# Side-chain swaps in a minibinder against a Treponema NifB/NifX family protein

The target was a NifB/NifX family molybdenum-iron cluster-binding protein from Treponema sp., or possibly one domain of it, with the sequence: MSYKIAVASSDGLIVDGHFGATDAFEIYEVNEEGFSKLESRTIEVPSDGEKKEVKADTRCGCGCAGFIPYKIEALKDCKAVLCARIGPGAKQQLERSGITAFDVVCKIDEALEKISTFYKKSKL

The starting design was a 63-residue minibinder with the sequence: SEEEMYEDYRRNPSSSLLLDLYIRYKIIRQMERRGASPERIRYMKREYYRYYRRYLAAKAAAQ

Computed backbone of the complex, before any changes:
């Protein structure tokens, strides 16, 4: 059986994206043979996004939950997400949805190798 | 604590050992949250602690 890990990366080599700021994730498939990039997945905002602009507000203001739930829903098929930075609210929502949040800055290959090795030992 | 592990890692993000320790810590916490077998969790914690002791020894030697 295989599983998926979503990676926020601007160059496809380094985990460097911020969960709250990125609108695209590199999806990797991981299995017993290793890991490989499956697709690039863009998070689409629902209809009328331009017509109903969210005011320049903090993530704690009205409507601050609007984009995070869409990202999490779009990544529900993933076991984990790799980002250089993940805000505490987003971490909580990801974990409640069953998605492990790894906030690391390193090469994608290195992170995936370590994570997959340790997941195999954990039987998760 | 997780905050301490995160801060130690982010101060030296190129350290393969700290990266490994942080990843292992997060997976063990996930195992606990999901109710994995206590025997498996103990095994994973023992492996983590062995690596953590290596980190402490290396840190002390570099003083």

The site combined a target strand, T100 to V104, with a helix bearing K114, I115, F118, Y119 and K121, and was bordered by K91, E95 and nearby loops. Binder helix 2 lay across both the strand and the helix. Binder helix 1 approached the strand near target D103, while helix 3 reached the target's C-terminal end.

All structures and binding outcomes described here were computed predictions, not measurements. Each variant carried a single swap in the current lead, meaning the best design up to that point.

## The target's helices

R24M, in binder helix 2, improved predicted binding relative to the starting design. The arginine had rested against target F118 while holding its positive charge near target K121. Methionine kept the contact with the ring and carried no charge, which probably relieved a repulsion. Among other shifts, binder Y51 replaced binder M44 against F118, and binder S16 gained a backbone hydrogen bond with target K114. This variant became the current lead.

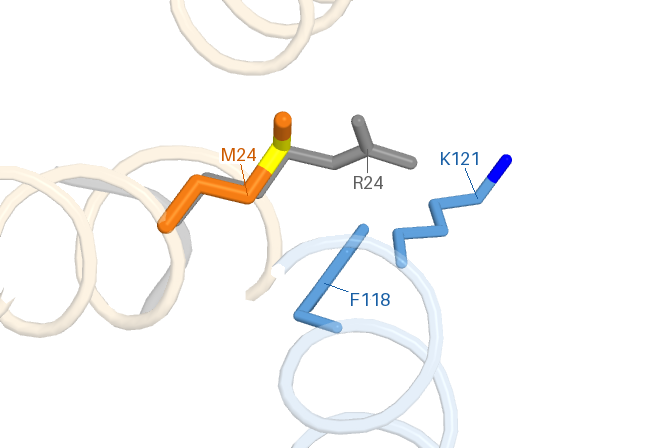
R24M beside target F118 and K121, with the old side chain in gray, the new one in orange and target residues in blue. Throughout, dashed lines are the polar contacts of just the one model drawn; the text goes by what most predictions agree on, which may be fewer bonds.

In the modelled complex, the R33Y variant bound about as favorably as the current lead. Binder R33, late in helix 2, had formed a salt bridge with target E95, whereas tyrosine only grazed target E95 and R96. The bridge apparently added little, as is common for ion pairs open to water. The swap was not kept.

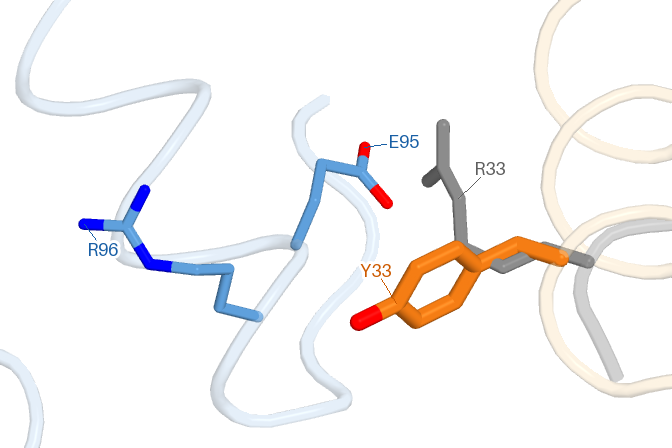
R33Y with target E95 and R96.

The Y43F variant, altered in helix 3, seemed no different as a binder when modelled with the target. Both tyrosine and phenylalanine lay against target K121, suggesting that the hydroxyl group was dispensable for this contact. The current lead retained tyrosine.

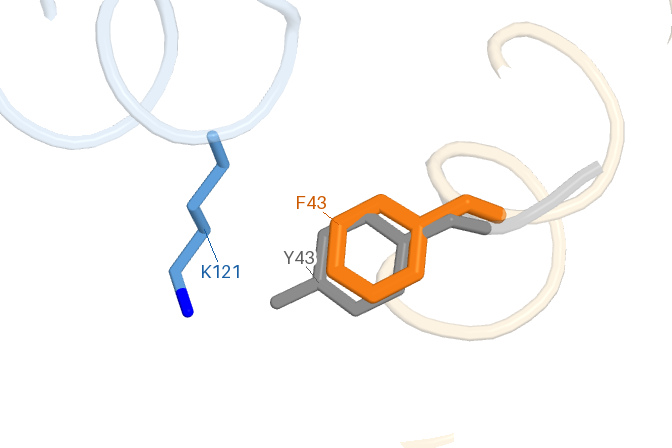
Y43F with target K121.

Y6K, in helix 1, was predicted to enhance affinity over the current lead. The tyrosine had by then been only marginally in contact with target D103, but lysine lay against that aspartate and formed a salt bridge with it. Binder E2 also gained a salt bridge with target K91, and binder Y22 a hydrogen bond to the D103 backbone.

These pairings seemingly outweighed the costs. Like charges now stood close together, binder K6 near target K91 and binder E2 near target D103. Binder Y9 also lost its hydrogen bond to the target V105 backbone, and binder L19 its contact with target C106. Y6K was carried forward alongside R24M.

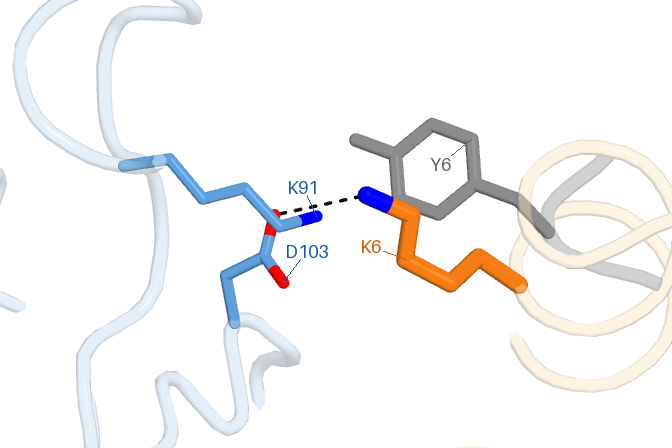
Y6K with target K91 and D103.

## The strand at target D103 and V104

After Y22L, in helix 2, the modelled interface was plausibly less stable than that of the current lead. The tyrosine had hydrogen-bonded to both the side chain and the backbone of target D103 while leaning on target V104. Leucine, shorter and without a hydroxyl, made neither bond and scarcely reached V104. The salt bridges from binder E2 to target K91 and from binder K26 to target E95 also disappeared. This stretch of strand appeared to suit a ring with a polar tip, and Y22 stayed.

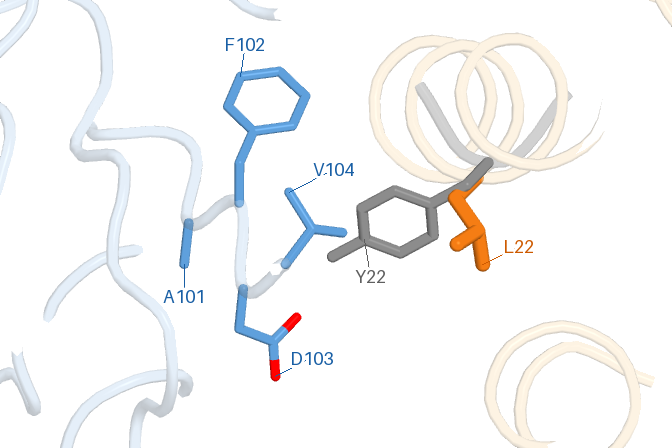
Y22L with target A101, F102, D103 and V104.

## The end of binder helix 2 and the length of helix 3

Following R34Q, late in helix 2, the complex showed essentially unchanged predicted binding. The arginine had hydrogen-bonded to the backbone of target G98 in the starting design but had no persistent partner in the current lead. Glutamine merely brushed G98, so there was probably little to lose or gain. The swap was set aside.

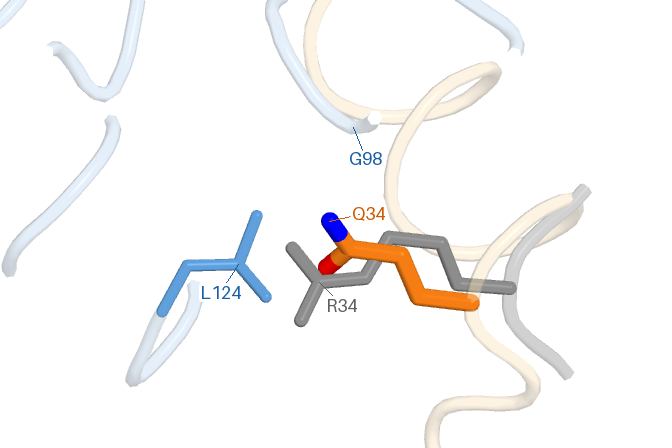
R34Q with target G98 and L124.

The computed effect of Y55W, in helix 3, was neutral. Neither tyrosine nor tryptophan made lasting contact with the target, so the larger ring presumably had nothing to engage. Some contacts shifted elsewhere without a clear net effect, and the current lead stood.

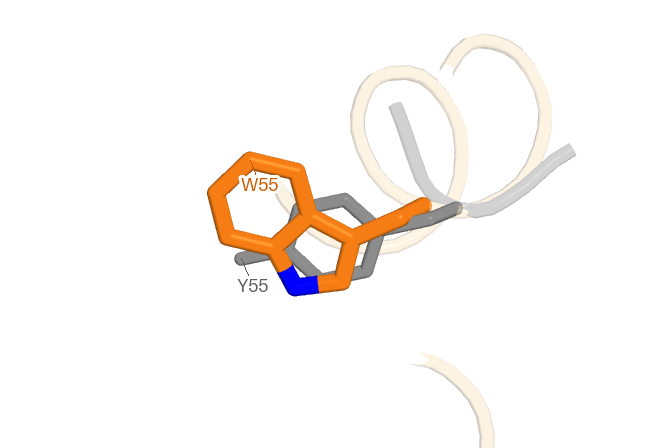
Y55W, with no target residue near enough to be drawn.

In the predicted complex, the R40H variant bound about as well as the current lead. The arginine in helix 3 had lain along target S122 and K123, and histidine kept only the K123 contact. Neither the reach nor the charge of arginine seemed necessary here. The swap was not adopted.

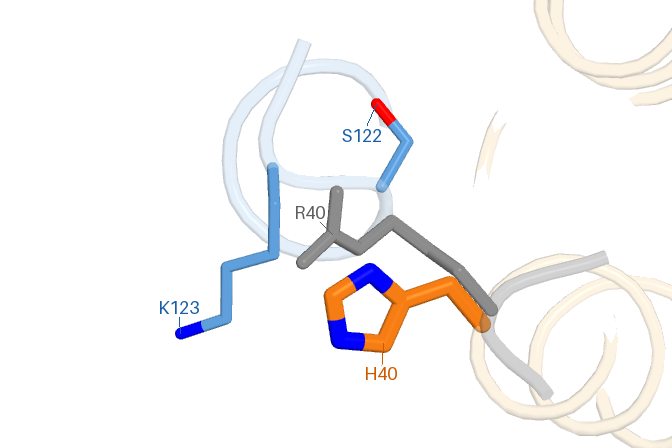
R40H with target S122 and K123.

## The helical face from target K114 to K121

Modelled with the target, the M24Y variant appeared to be a far weaker binder than the current lead. Tyrosine touched target F118, as methionine had, but binder Y43 lost its contact with target K121 and binder R40 came near the like charge of target K123. These modest changes did not fully explain so large a drop. One possibility was that a flexible, uncharged chain fitted beside F118 better than either a rigid ring or a charged arginine. M24 was retained.

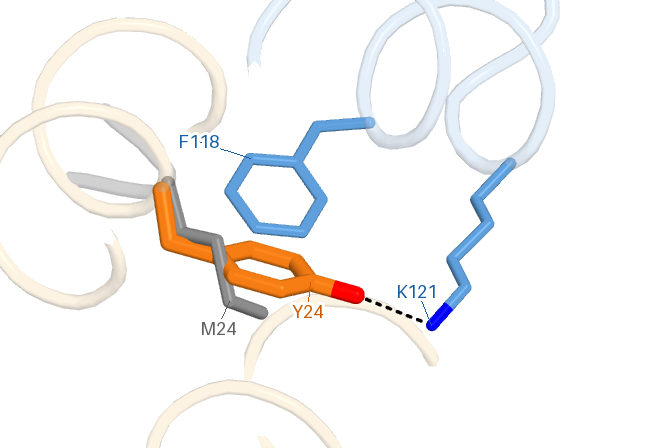
M24Y with target F118 and K121.

S16I, early in helix 2, was predicted to reduce affinity. The serine had made both backbone and side-chain hydrogen bonds with target K114, whereas isoleucine hardly touched that lysine. Contacts from binder K6 and Y22 to target D103 also thinned. A small polar residue probably suited the position better than a branched hydrocarbon whose side chain could not hydrogen-bond, and serine was kept.

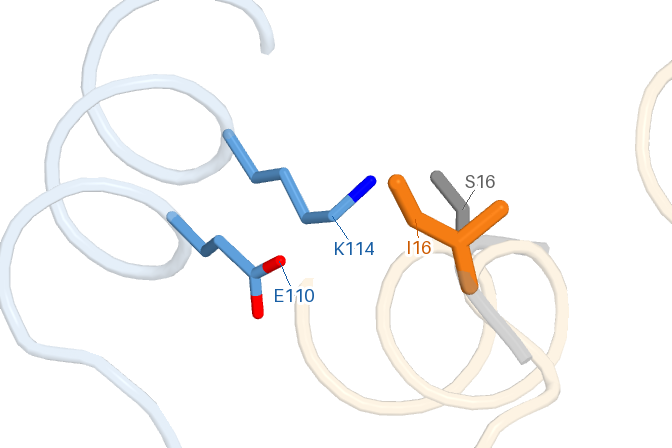
S16I with target E110 and K114.

With D20W, a turn further along helix 2, the computed interface looked much less stable. The aspartate had nestled against target K114 and F118 and formed a salt bridge with the lysine. Tryptophan touched both and reached target T117 as well, but the bridge was gone, as was the backbone hydrogen bond between binder S16 and K114. The added nonpolar surface apparently could not replace these polar interactions, and the variant was dropped.

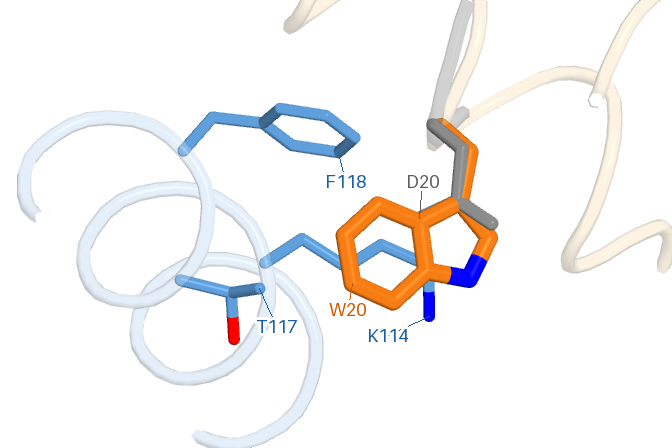
D20W with target K114, T117 and F118.

Following E47P, in helix 3, predicted binding was severely impaired. The glutamate had formed a salt bridge with target K121, while proline had no consistent contact, and binder Y51 came away from target F118. Because proline lacks the amide hydrogen needed within a helix, it may also have disturbed helix 3. This variant could not separate that effect from the loss of charge. E47 remained in place.

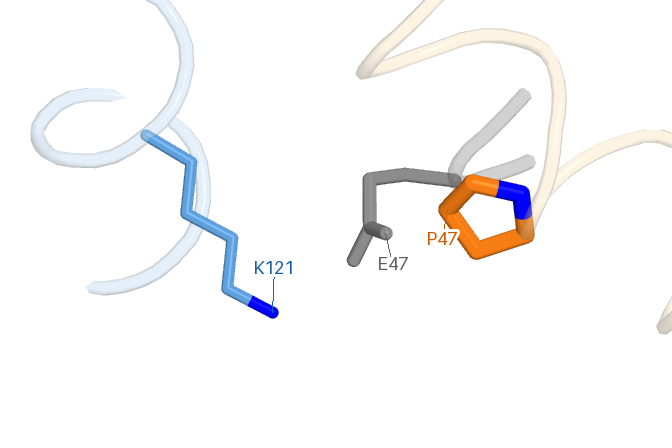
E47P with target K121.

Judged against the current lead, Y43H had a neutral effect on predicted binding. The smaller histidine only skimmed target K121, where tyrosine had made fuller contact. Nearby, binder R40 left target S122 and gained a hydrogen bond to the target K123 backbone. Together with Y43F, this suggested that the kind of ring at binder position 43 mattered little. The swap was not carried forward.

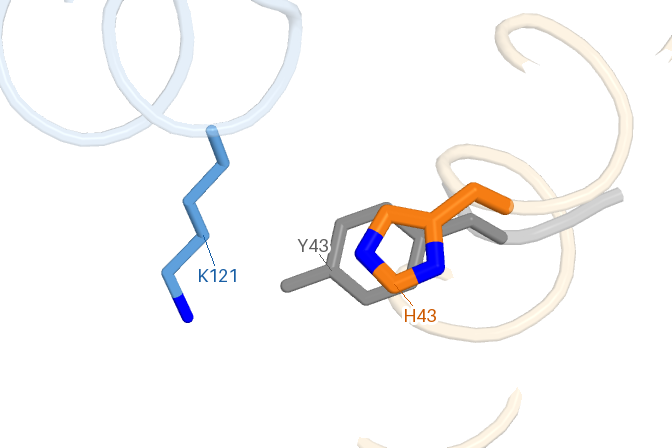
Y43H with target K121.

The I23E variant, altered in the middle of helix 2, seemed a far weaker binder in the models. The isoleucine had sat among target F102, K114, I115 and F118, spanning the strand and the helix. The variant could not be placed reliably on the target, so the glutamate's contacts were unknown. The likely cause was the cost of stripping water from a carboxylate to bury it in a largely hydrophobic pocket. I23 was kept.

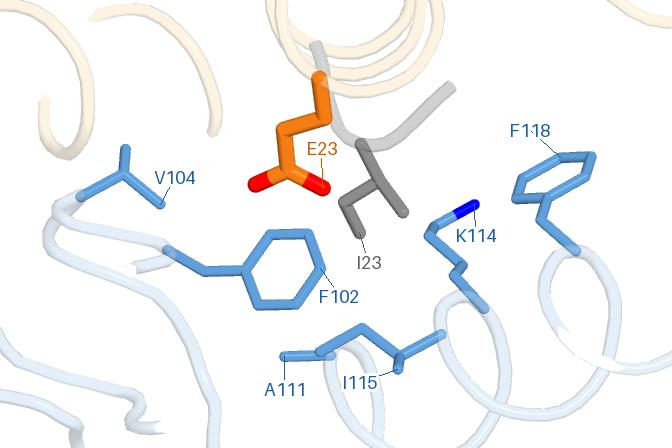
I23E laid onto the earlier design's pose, with target F102, V104, A111, K114, I115 and F118.

D20K was predicted to reduce affinity sharply relative to the current lead. Lysine still lay against target K114 and F118, but it replaced the salt-bridge partner of K114 with a like charge, and binder S16 again lost its backbone hydrogen bond. Both D20K and D20W preserved packing while removing the carboxylate, which pointed to the negative charge as the valuable feature. Aspartate was retained.

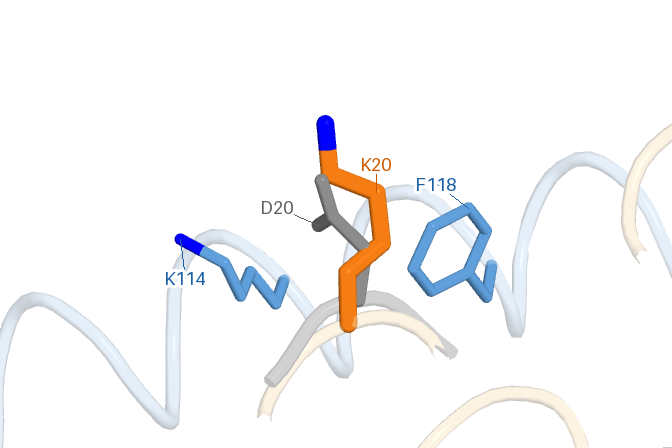
D20K with target K114 and F118.

## The surface around target F102

After K26F, in helix 2, the predicted interface was plausibly less stable. The lysine had stretched across target F102, hydrogen-bonded to the target A101 backbone and formed a salt bridge with target E95. Phenylalanine kept only the F102 contact. The swap removed a like charge near target K91, but that relief apparently did not repay the lost polar interactions. The current lead was unchanged.

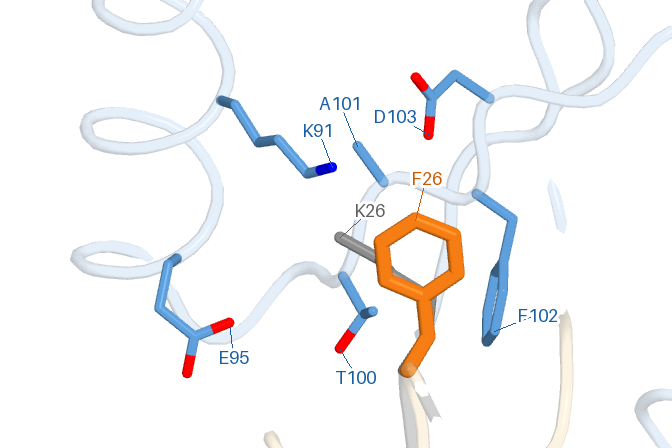
K26F with target K91, E95, T100, A101, F102 and D103.

Following I27F, at the next position in helix 2, the modelled complex showed impaired binding. Isoleucine had fitted against target F102, F118 and Y119. Phenylalanine kept the latter two and reached target I115 but lost F102. Since both side chains were hydrophobic, shape was the more likely explanation, with the compact isoleucine better able to meet the strand and the helix together. The swap was discarded.

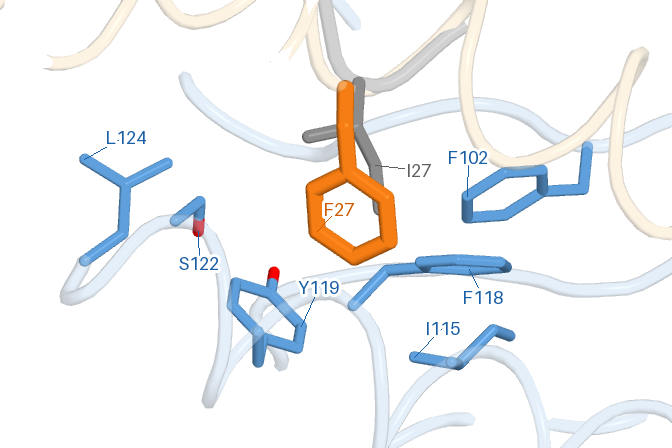
I27F with target F102, I115, F118, Y119, S122 and L124.

## The interface as a whole

The best design overall carried R24M and Y6K. It was predicted to bind far better than the starting design, and its interface was modelled with confidence.

Its sequence was: SEEEMKEDYRRNPSSSLLLDLYIMYKIIRQMERRGASPERIRYMKREYYRYYRRYLAAKAAAQ

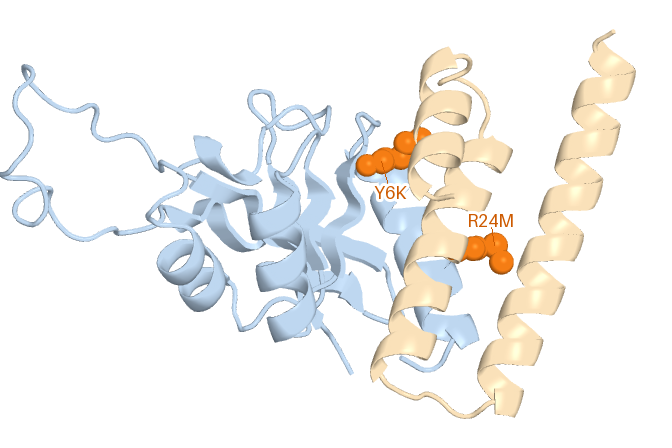
The final complex, with the target in pale blue, the binder in pale orange and the side chains changed by Y6K and R24M as orange spheres.

The predictions favored a nonpolar center on binder helix 2. Isoleucines at positions 23 and 27 joined target F102 to the helical surface around target F118, and a flexible, uncharged methionine was the best of the residues tried at position 24.

Around that center, they favored polar side chains matched to particular partners. Target K114 was best served by a small hydrogen-bonding residue at binder position 16 and an acid at 20, and target D103 by a lysine at binder position 6 and a tyrosine at 22. A lysine at binder position 26 reached target E95 and the strand backbone. A helix-compatible acid at binder position 47 paired with target K121, although only proline was tried against it. Binder positions 33, 34, 40, 43 and 55 tolerated the swaps examined but offered no clear gain.

The predictions disfavored a charge in the pocket at binder position 23, a positive charge at 20 or 24, and proline at 47. They also went against bulky aromatic rings at 24 and 27, and against trading the hydrogen bonds or salt bridges at 16, 20, 22 and 26 for hydrophobic side chains.